Redesigning a minibinder for a MobA-like NTP transferase

An exposed strand offers backbone hydrogen bonds, but a partner that pairs with it must also accommodate the greasy and charged side chains on the surrounding helices and loops. That is the problem at this site on a MobA-like NTP transferase domain-containing protein from Acidobacteriaceae.

Target sequence: MSIAGIVLAAGSSSRLGRPKQTVVLDGEMLVERAVRVAQEAGLSPVIAVMNPEGDFGHSLQQLGCLVVINESAAEGMASSIRRGVVVAKMRKASGVVLITCDQIAISPEHLQALCEEPAIIAGSGYAGRVGIPAYFPESSFESLQQLSGDVGARELLRTARVVANEKLALDIDTEEDLARVQDTLS

Starting minibinder, 92 residues: MKRTVEVRPPYILFSFELTKEEIEEVEKMSLKEEHDEMRKMADKLQEELKEAGLDTAGVNIVKWVQYYFTEEGPGIIFHIYFDLTALLKAMQ

This is the structural model for those sequences.
């Protein structure tokens, strides 16, 4: 039994004038980066939920992940979560980690920490809240499949175990954010 | 394409393993073109199911692509999942 990684990559950002998932950082699209980090964390299978209107070519083939097509992405993140969980269930995953691609400080170690107590929902603590990336055991799959709109996983995280990582508050929303990150010394 | 079928209420899963020639054609497609092809496949499957006595109009359909690698090169499987939960409850 293995824990699946679900990379939620069907959204877009109008502030960048292009989808965030195709933004390149250090030679890697953000979606490719999120898939790689999930794989390095030992999540299997890694499932990328994509908007069919995205033009990212076949780069995800090279990473060996499952690509779920969400033509209803405009309905909100819940539609992507529901579809990803179907695939995780079909692959007999014991749990899932939900991941977005705009949190560039994500690390394999943080994802592994979310999974340390496999029976317990865990969320990431940053910016005064608990959010994604988040771990949900198989016992939570039915609840995830009942999500709607944008009200989704946050309610399920109300009583979650918290893995603090303030670096996850950093995300890329604008070209200024991207330029700043690219100029920053590692 | 080599088709397999898994019938496990409340779902039916169709899986299509692509031939080398089909993989070469798919590698030229955008994700949108792949989605359009899978939508056509799902439409045909719904017609087949209806002829077999199961009308799946309005059921939730989930589509995904599995990529894998062998010594002979990349492999691709198209998956089309039919969620029959609501339909089966209505037939109760």
């Amino acid at each position: 039994m293995s824990i699946a990684g679900i990379v939620l990559a069907a959204g877009s950002s109008s502030r960048l004038g292009r989808p965030k998932q195709t933004v390149v950082l250090d030679g890697e699209m953000l979606v490719e980066r999120a898939v790689r980090v999930a794989q390095e964390a030992g999540l299997s299978p890694v499932i990328a939920v994509m908007n069919p209107e995205g033009d990212f070519g076949h780069s995800l083939q090279q990473l060996g992940c499952l690509v779920v097509i969400n033509e209803s992405a405009a309905e909100g993140m819940a539609s992507s979560i529901r579809r990803g969980v179907v695939v995780a269930k079909m692959r007999k995953a014991s749990g899932v980690v939900l991941i977005t691609c705009d949190q560039i400080a994500i690390s394999p170690e943080h994802l592994q920490a979310l999974c340390e107590e496999p029976a317990i929902i865990a969320g990431s603590g940053y910016a005064g809240r608990v959010g994604i990336p988040a771990y949900f055991p198989e016992s939570s799959f039915e609840s995830l499949q009942q999500l709607s709109g944008d009200v989704g996983a946050r309610e399920l995280l109300r009583t979650a175990r918290v893995v603090a990582n303030e670096k996850l508050a950093l995300d890329i929303d604008t070209e200024e954010d991207l330029a700043r990150v690219q100029d920053t010394l590692s | 394409m080599k088709r397999t079928v898994e019938v496990r209420p409340p779902y039916i899963l169709f899986s299509f393993e692509l031939t080398k020639e089909e993989i070469e054609e798919v590698e030229k497609m955008s994700l949108k073109e792949e989605h359009d092809e899978m939508r056509k496949m799902a439409d045909k499957l719904q017609e087949e199911l209806k002829e077999a006595g199961l009308d799946t109009a309005g059921v939730n359909i989930v589509k995904w692509v599995q990529y894998y690698f062998t010594e002979e090169g990349p492999g691709i499987i198209f998956h089309i999942y039919f969620d029959l939960t609501a339909l089966l409850k209505a037939m109760q």

All structures and binding outcomes here are computed, not measured. Each step modifies the best design so far, called the template.

At the start, Lys63 and Val65 in the binder's third strand pair with the backbone of target Ile69 and Val67. Between them, binder Trp64 rests on target Val68, Val87 and Met90.

When Val62Arg and Gln66Thr are applied to the third strand, binding should weaken sharply. The binder adopts a different pose: position 62 leaves target Arg83 and Val86 for His58 and Gln62, while position 66 moves from target Leu66 to Ile69. An arginine beside target Arg83 may be repelled, though neither change is isolated. The template stays.

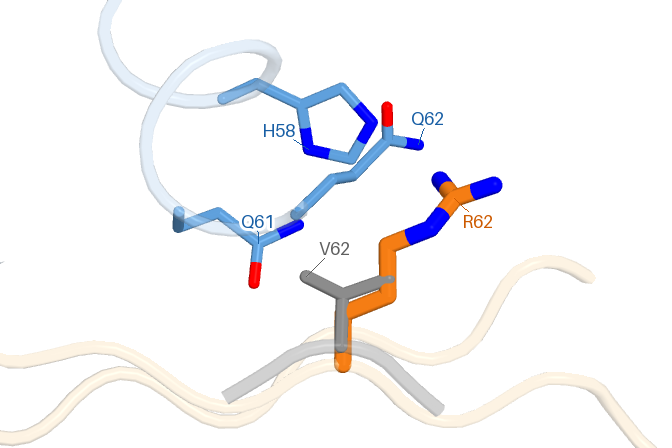
Val62Arg with the old binder laid onto the new pose, showing the old side chain in gray, the new in orange, and target His58, Gln61 and Gln62 in blue. Throughout, dashed lines are the polar contacts of just the one model drawn; a bond that most other predictions lack is treated as absent in the text.

Tyr11Phe, Met38Ile, Glu51Ala and Gln66Glu are flagged as probably tighter than the template. Binder Glu66 still lies against target Leu66 and adds a salt bridge to Arg91, a plausible source of the gain. On the second strand, Phe11 keeps contact with target Met90. In the second helix, Ile38 meets target Ile69 more fully than methionine does, and position 51 stays off the interface. All four changes carry forward.

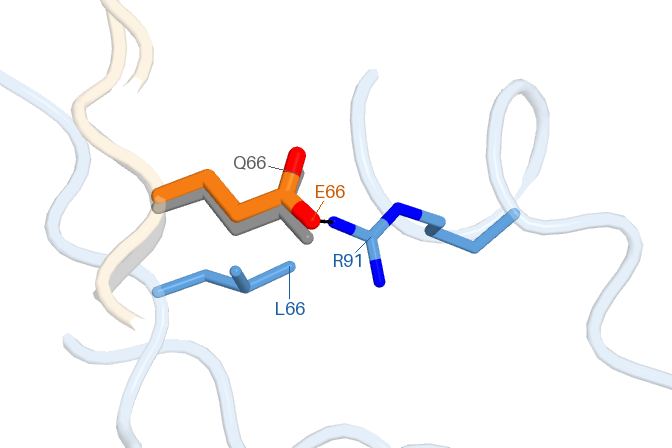
Gln66Glu with target Leu66 and Arg91.

Ser30Gln with Phe69His appears to leave predicted binding unchanged. Binder loop position 30 gives up faint contact with target Asp55 and His58, and third-strand position 69 now only grazes target Gln62. Neither contact seems essential, and the template is retained.

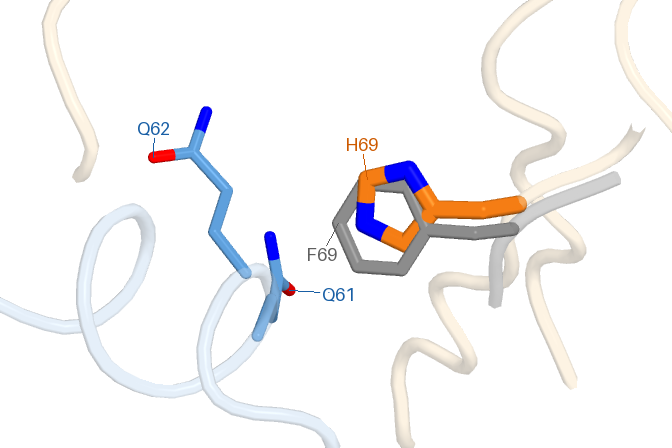
Phe69His with target Gln61 and Gln62.

The binder bearing Pro10Asp and Tyr68Phe is predicted to stick better than the template, and replaces it. Neither position, one in a loop and one in the third strand, touches the target steadily before or after, so any effect is presumably indirect. Elsewhere, binder Tyr67 gains a backbone hydrogen bond with target Cys65, extending the strand pairing. Binder Glu27 bonds to target Gln61 and binder Leu31 reaches target Phe56, although binder Ile38 loses its packing.

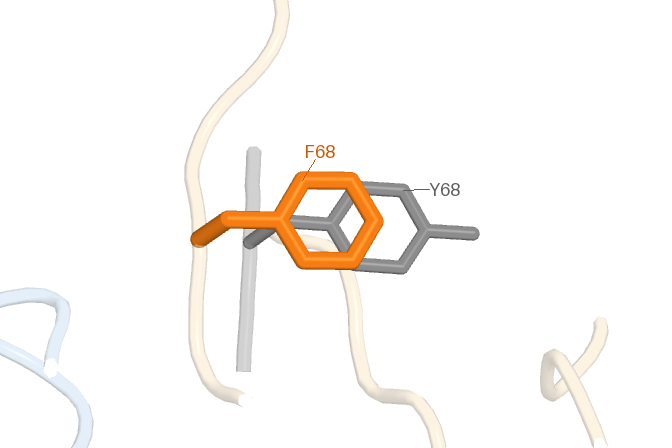
Tyr68Phe, with no target residue near enough to draw.

With Lys32Glu, Glu34Met, His35Met and Val62Phe, affinity is estimated to be far lower than the template's. In the second helix, position 32 loses target Glu53, which may repel the new glutamate. Position 34 loses a faint touch on target His58, and position 35 keeps target Ile69 but loses Pro52. Binder Phe62 retains target Arg83 without Val86, and the pose shifts. The set is dropped.

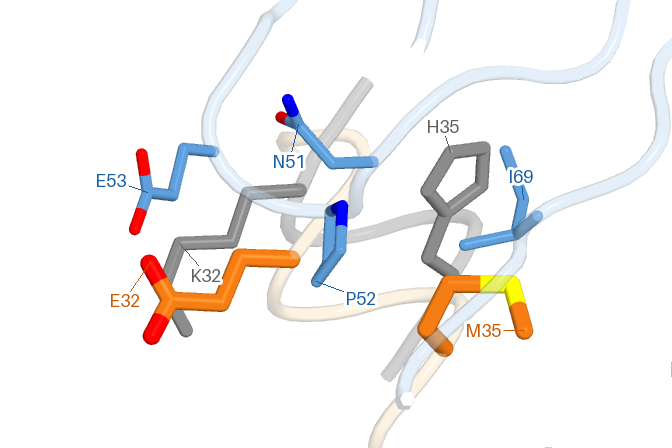
His35Met and Lys32Glu with target Asn51, Pro52, Glu53 and Ile69.

The variant with Glu34Ser, Trp64Val, Val65Tyr and Tyr67Thr is predicted to be strongly affinity-lowering. Binder Val64 reaches only target Leu66, abandoning the hydrophobic patch under the tryptophan, which is the likeliest cost. Binder Tyr65 and Thr67 both add hydrogen bonds to target Gln61, while Ser34 has no steady partner. The extra polar contacts do not rescue the variant, and the template stands.

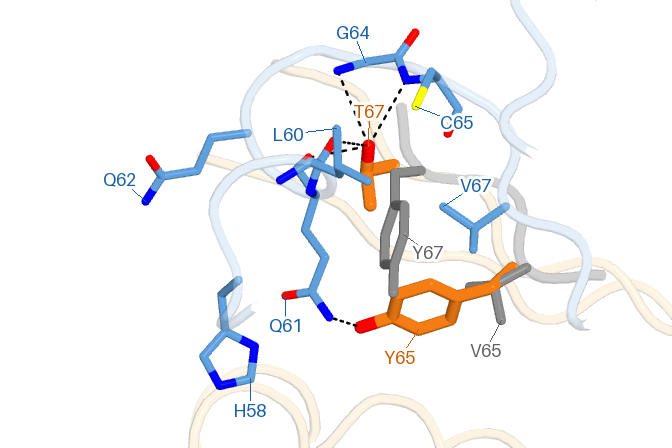
Tyr67Thr and Val65Tyr with target Leu60, Gln61, Cys65 and Val67.

With Phe11Leu, Ile23Asn, Met29Ser and Phe69His applied, binding should weaken. Binder Leu11 only skims target Met90, and binder Trp64 loses that residue too. Binder Ser29 lacks the earlier backbone hydrogen bond to target His58, and first-helix position 23 loses a light touch on target Gln61. Because Phe69His is tolerated in an earlier step, suspicion falls on the other three. None is kept.

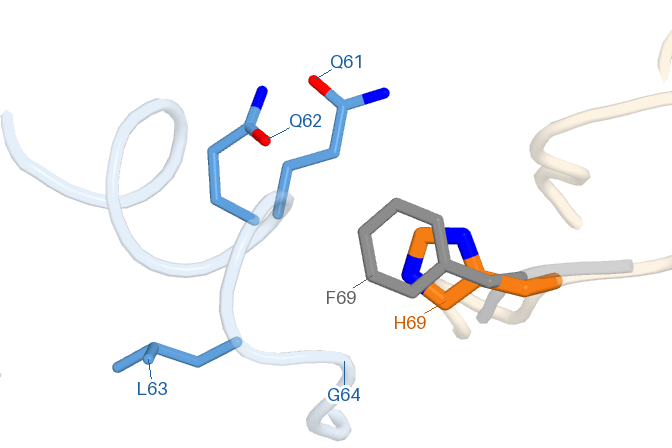
Phe69His with target Gln61, Gln62, Leu63 and Gly64.

Glu6Val, Phe11Trp, Glu27Leu and Val65Gln are flagged as probably looser than the template. Leucine at position 27, in the first helix, cannot make glutamate's side-chain hydrogen bond to target Gln61. Binder Gln65 stays paired with target Val67, but binder Tyr67 loses its backbone bond to target Cys65. Target Met90 remains covered by binder Trp11 while slipping away from position 6. The lost hydrogen bonds may explain the decline, and the template stays.

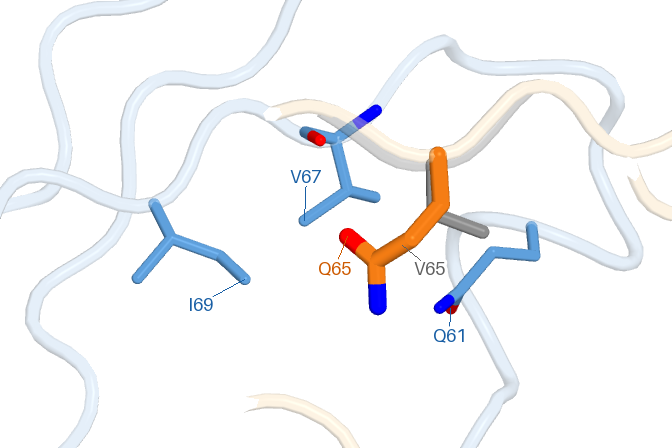
Val65Gln with target Gln61, Val67 and Ile69.

Trp64Tyr with Phe69Arg appears to have little effect on modelled binding. Binder Tyr64 still covers target Val68 and Val87, though not Met90, suggesting that a smaller aromatic ring can serve here. Binder Arg69 leaves target Gln62, again implying that this contact is dispensable. Neither change is adopted.

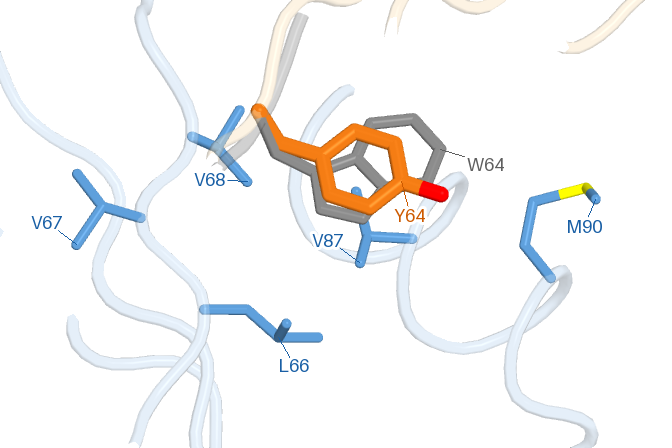
Trp64Tyr with target Val68, Val87 and Met90.

The binder bearing Asn60Asp and Tyr67Ser is expected to hold about as well as the template. Its loop residue Asp60 turns a marginal contact with target Arg83 into a salt bridge. Its Ser67 keeps target Gln61 but loses the packing on Val67 and the backbone bond to Cys65. Gains and losses may cancel, and the template is unchanged.

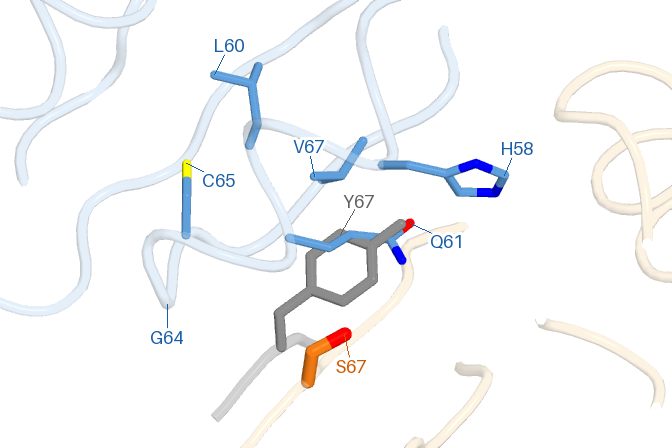
Tyr67Ser with target Gln61, Cys65 and Val67.

For His35Arg with Val65Ile, estimated affinity is close to the template's. Binder Arg35 still spans target Pro52 and Ile69 and adds a hydrogen bond to the proline's backbone. Binder Ile65 preserves the strand pairing and also touches target Ile69. These additions bring no evident benefit and are not carried forward.

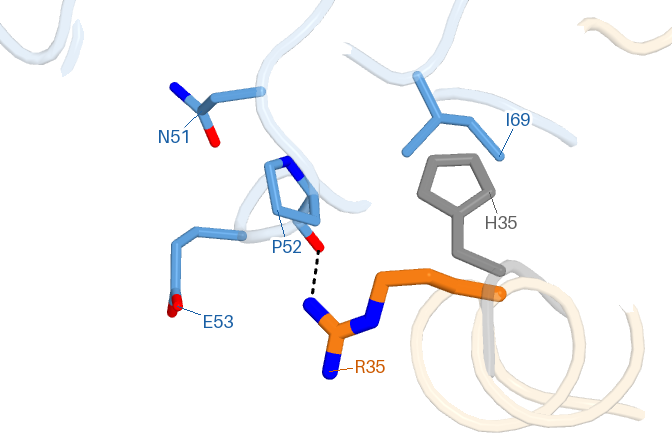
His35Arg with target Asn51, Pro52, Glu53 and Ile69.

The Glu27Ser and Glu34Ile variant is computed to be affinity-enhancing and becomes the template. Binder Ser27 keeps the hydrogen bond to target Gln61 with a shorter side chain, while binder Ile34 makes no steady contact. Nearby, binder Leu31 settles onto target Pro52 and Ile69, and binder Lys32 forms a salt bridge with target Glu53. Better seating of the second helix may outweigh the loss of binder Met29's backbone bond to target His58.

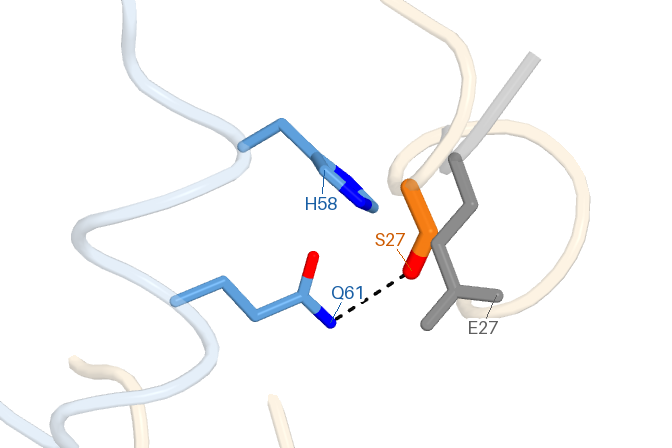
Glu27Ser with target His58 and Gln61.

When Leu13Val, Ser30Asn, Leu31Arg and Phe69Pro are applied, binding should weaken greatly. Binder Leu31 fits against target Met50, Pro52 and Ile69, a nonpolar surface poorly suited to a charge, and arginine merely brushes target Asp55 and Gly57. Binder Pro69 loses target Gln62 and may distort its own strand, so blame could be shared. Positions 13 and 30 remain peripheral, but the polar links to target Gln61 and Glu53 disappear. The set is discarded.

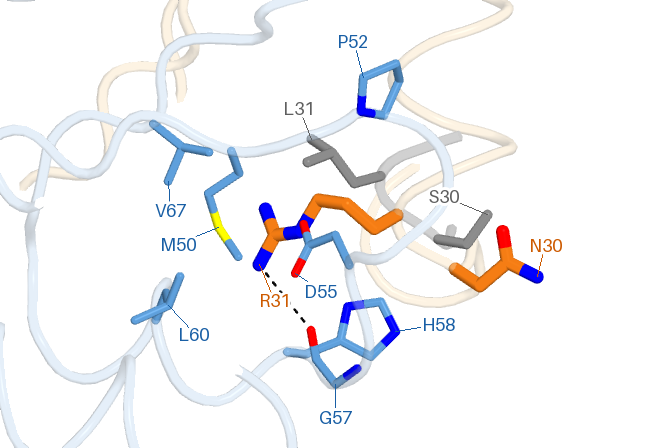
Leu31Arg and Ser30Asn with target Met50, Pro52, Asp55 and Gly57.

Phe11Tyr with Ala52Lys is flagged as probably indistinguishable from the template. Either ring at binder position 11 lies on target Met90, and second-helix position 52 stays clear of the target. This hints that Tyr11Phe contributes little to the earlier gain. The template is retained.

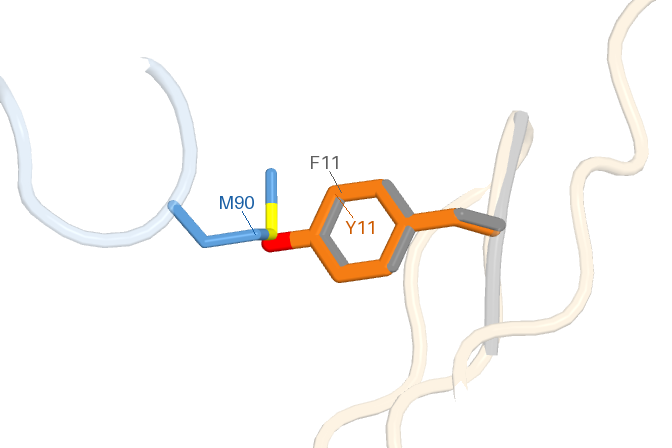
Phe11Tyr with target Met90.

Ser30Lys with His35Asn appears to leave predicted binding about level. Binder Asn35 keeps histidine's contacts with target Pro52, Ile69 and Glu71 and adds a hydrogen bond to that glutamate, which also gains a salt bridge from binder Arg39. Binder Lys30 only grazes target Asp55. Neither change is kept.

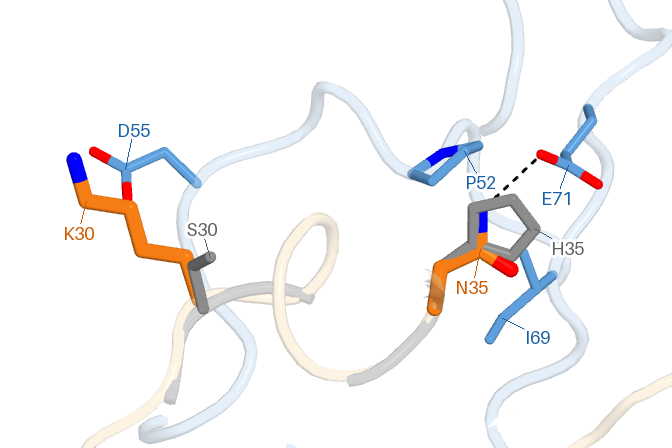
His35Asn and Ser30Lys with target Pro52, Asp55, Ile69 and Glu71.

The best design carries Pro10Asp, Tyr11Phe, Glu27Ser, Glu34Ile, Met38Ile, Glu51Ala, Gln66Glu and Tyr68Phe. It is predicted to bind far better than the start, with a confidently modelled interface.

Final sequence: MKRTVEVRPDFILFSFELTKEEIEEVSKMSLKEIHDEIRKMADKLQEELKAAGLDTAGVNIVKWVEYFFTEEGPGIIFHIYFDLTALLKAMQ

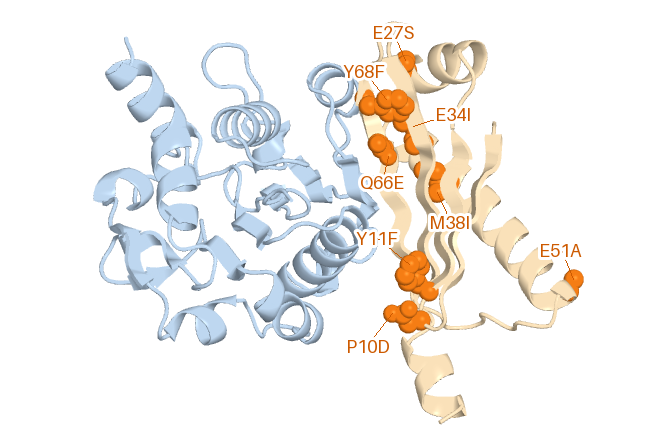
The whole final complex, with the target pale blue, the binder pale orange and side chains that differ from the start as orange spheres.

The predictions favor a binder strand whose positions 63, 65 and 67 pair with target Ile69, Val67 and Cys65. They favor aromatic rings at binder position 64, over target Val68 and Val87, and at 11, over target Met90, along with leucine at 31 and a compact valine at 62. Around this core, the favored polar pairs join binder Glu66 to target Arg91, binder Lys32 to target Glu53, binder Lys63 to target Glu71 and binder Ser27 to target Gln61. Binder positions 35 and 69 accept several side chains, and extra hydrogen bonds do not reliably help. The changes to avoid, each inferred from a combined step, are bulk at binder position 62, a small residue at 64, a charge at 31, an acid at 32 and proline in the pairing strand.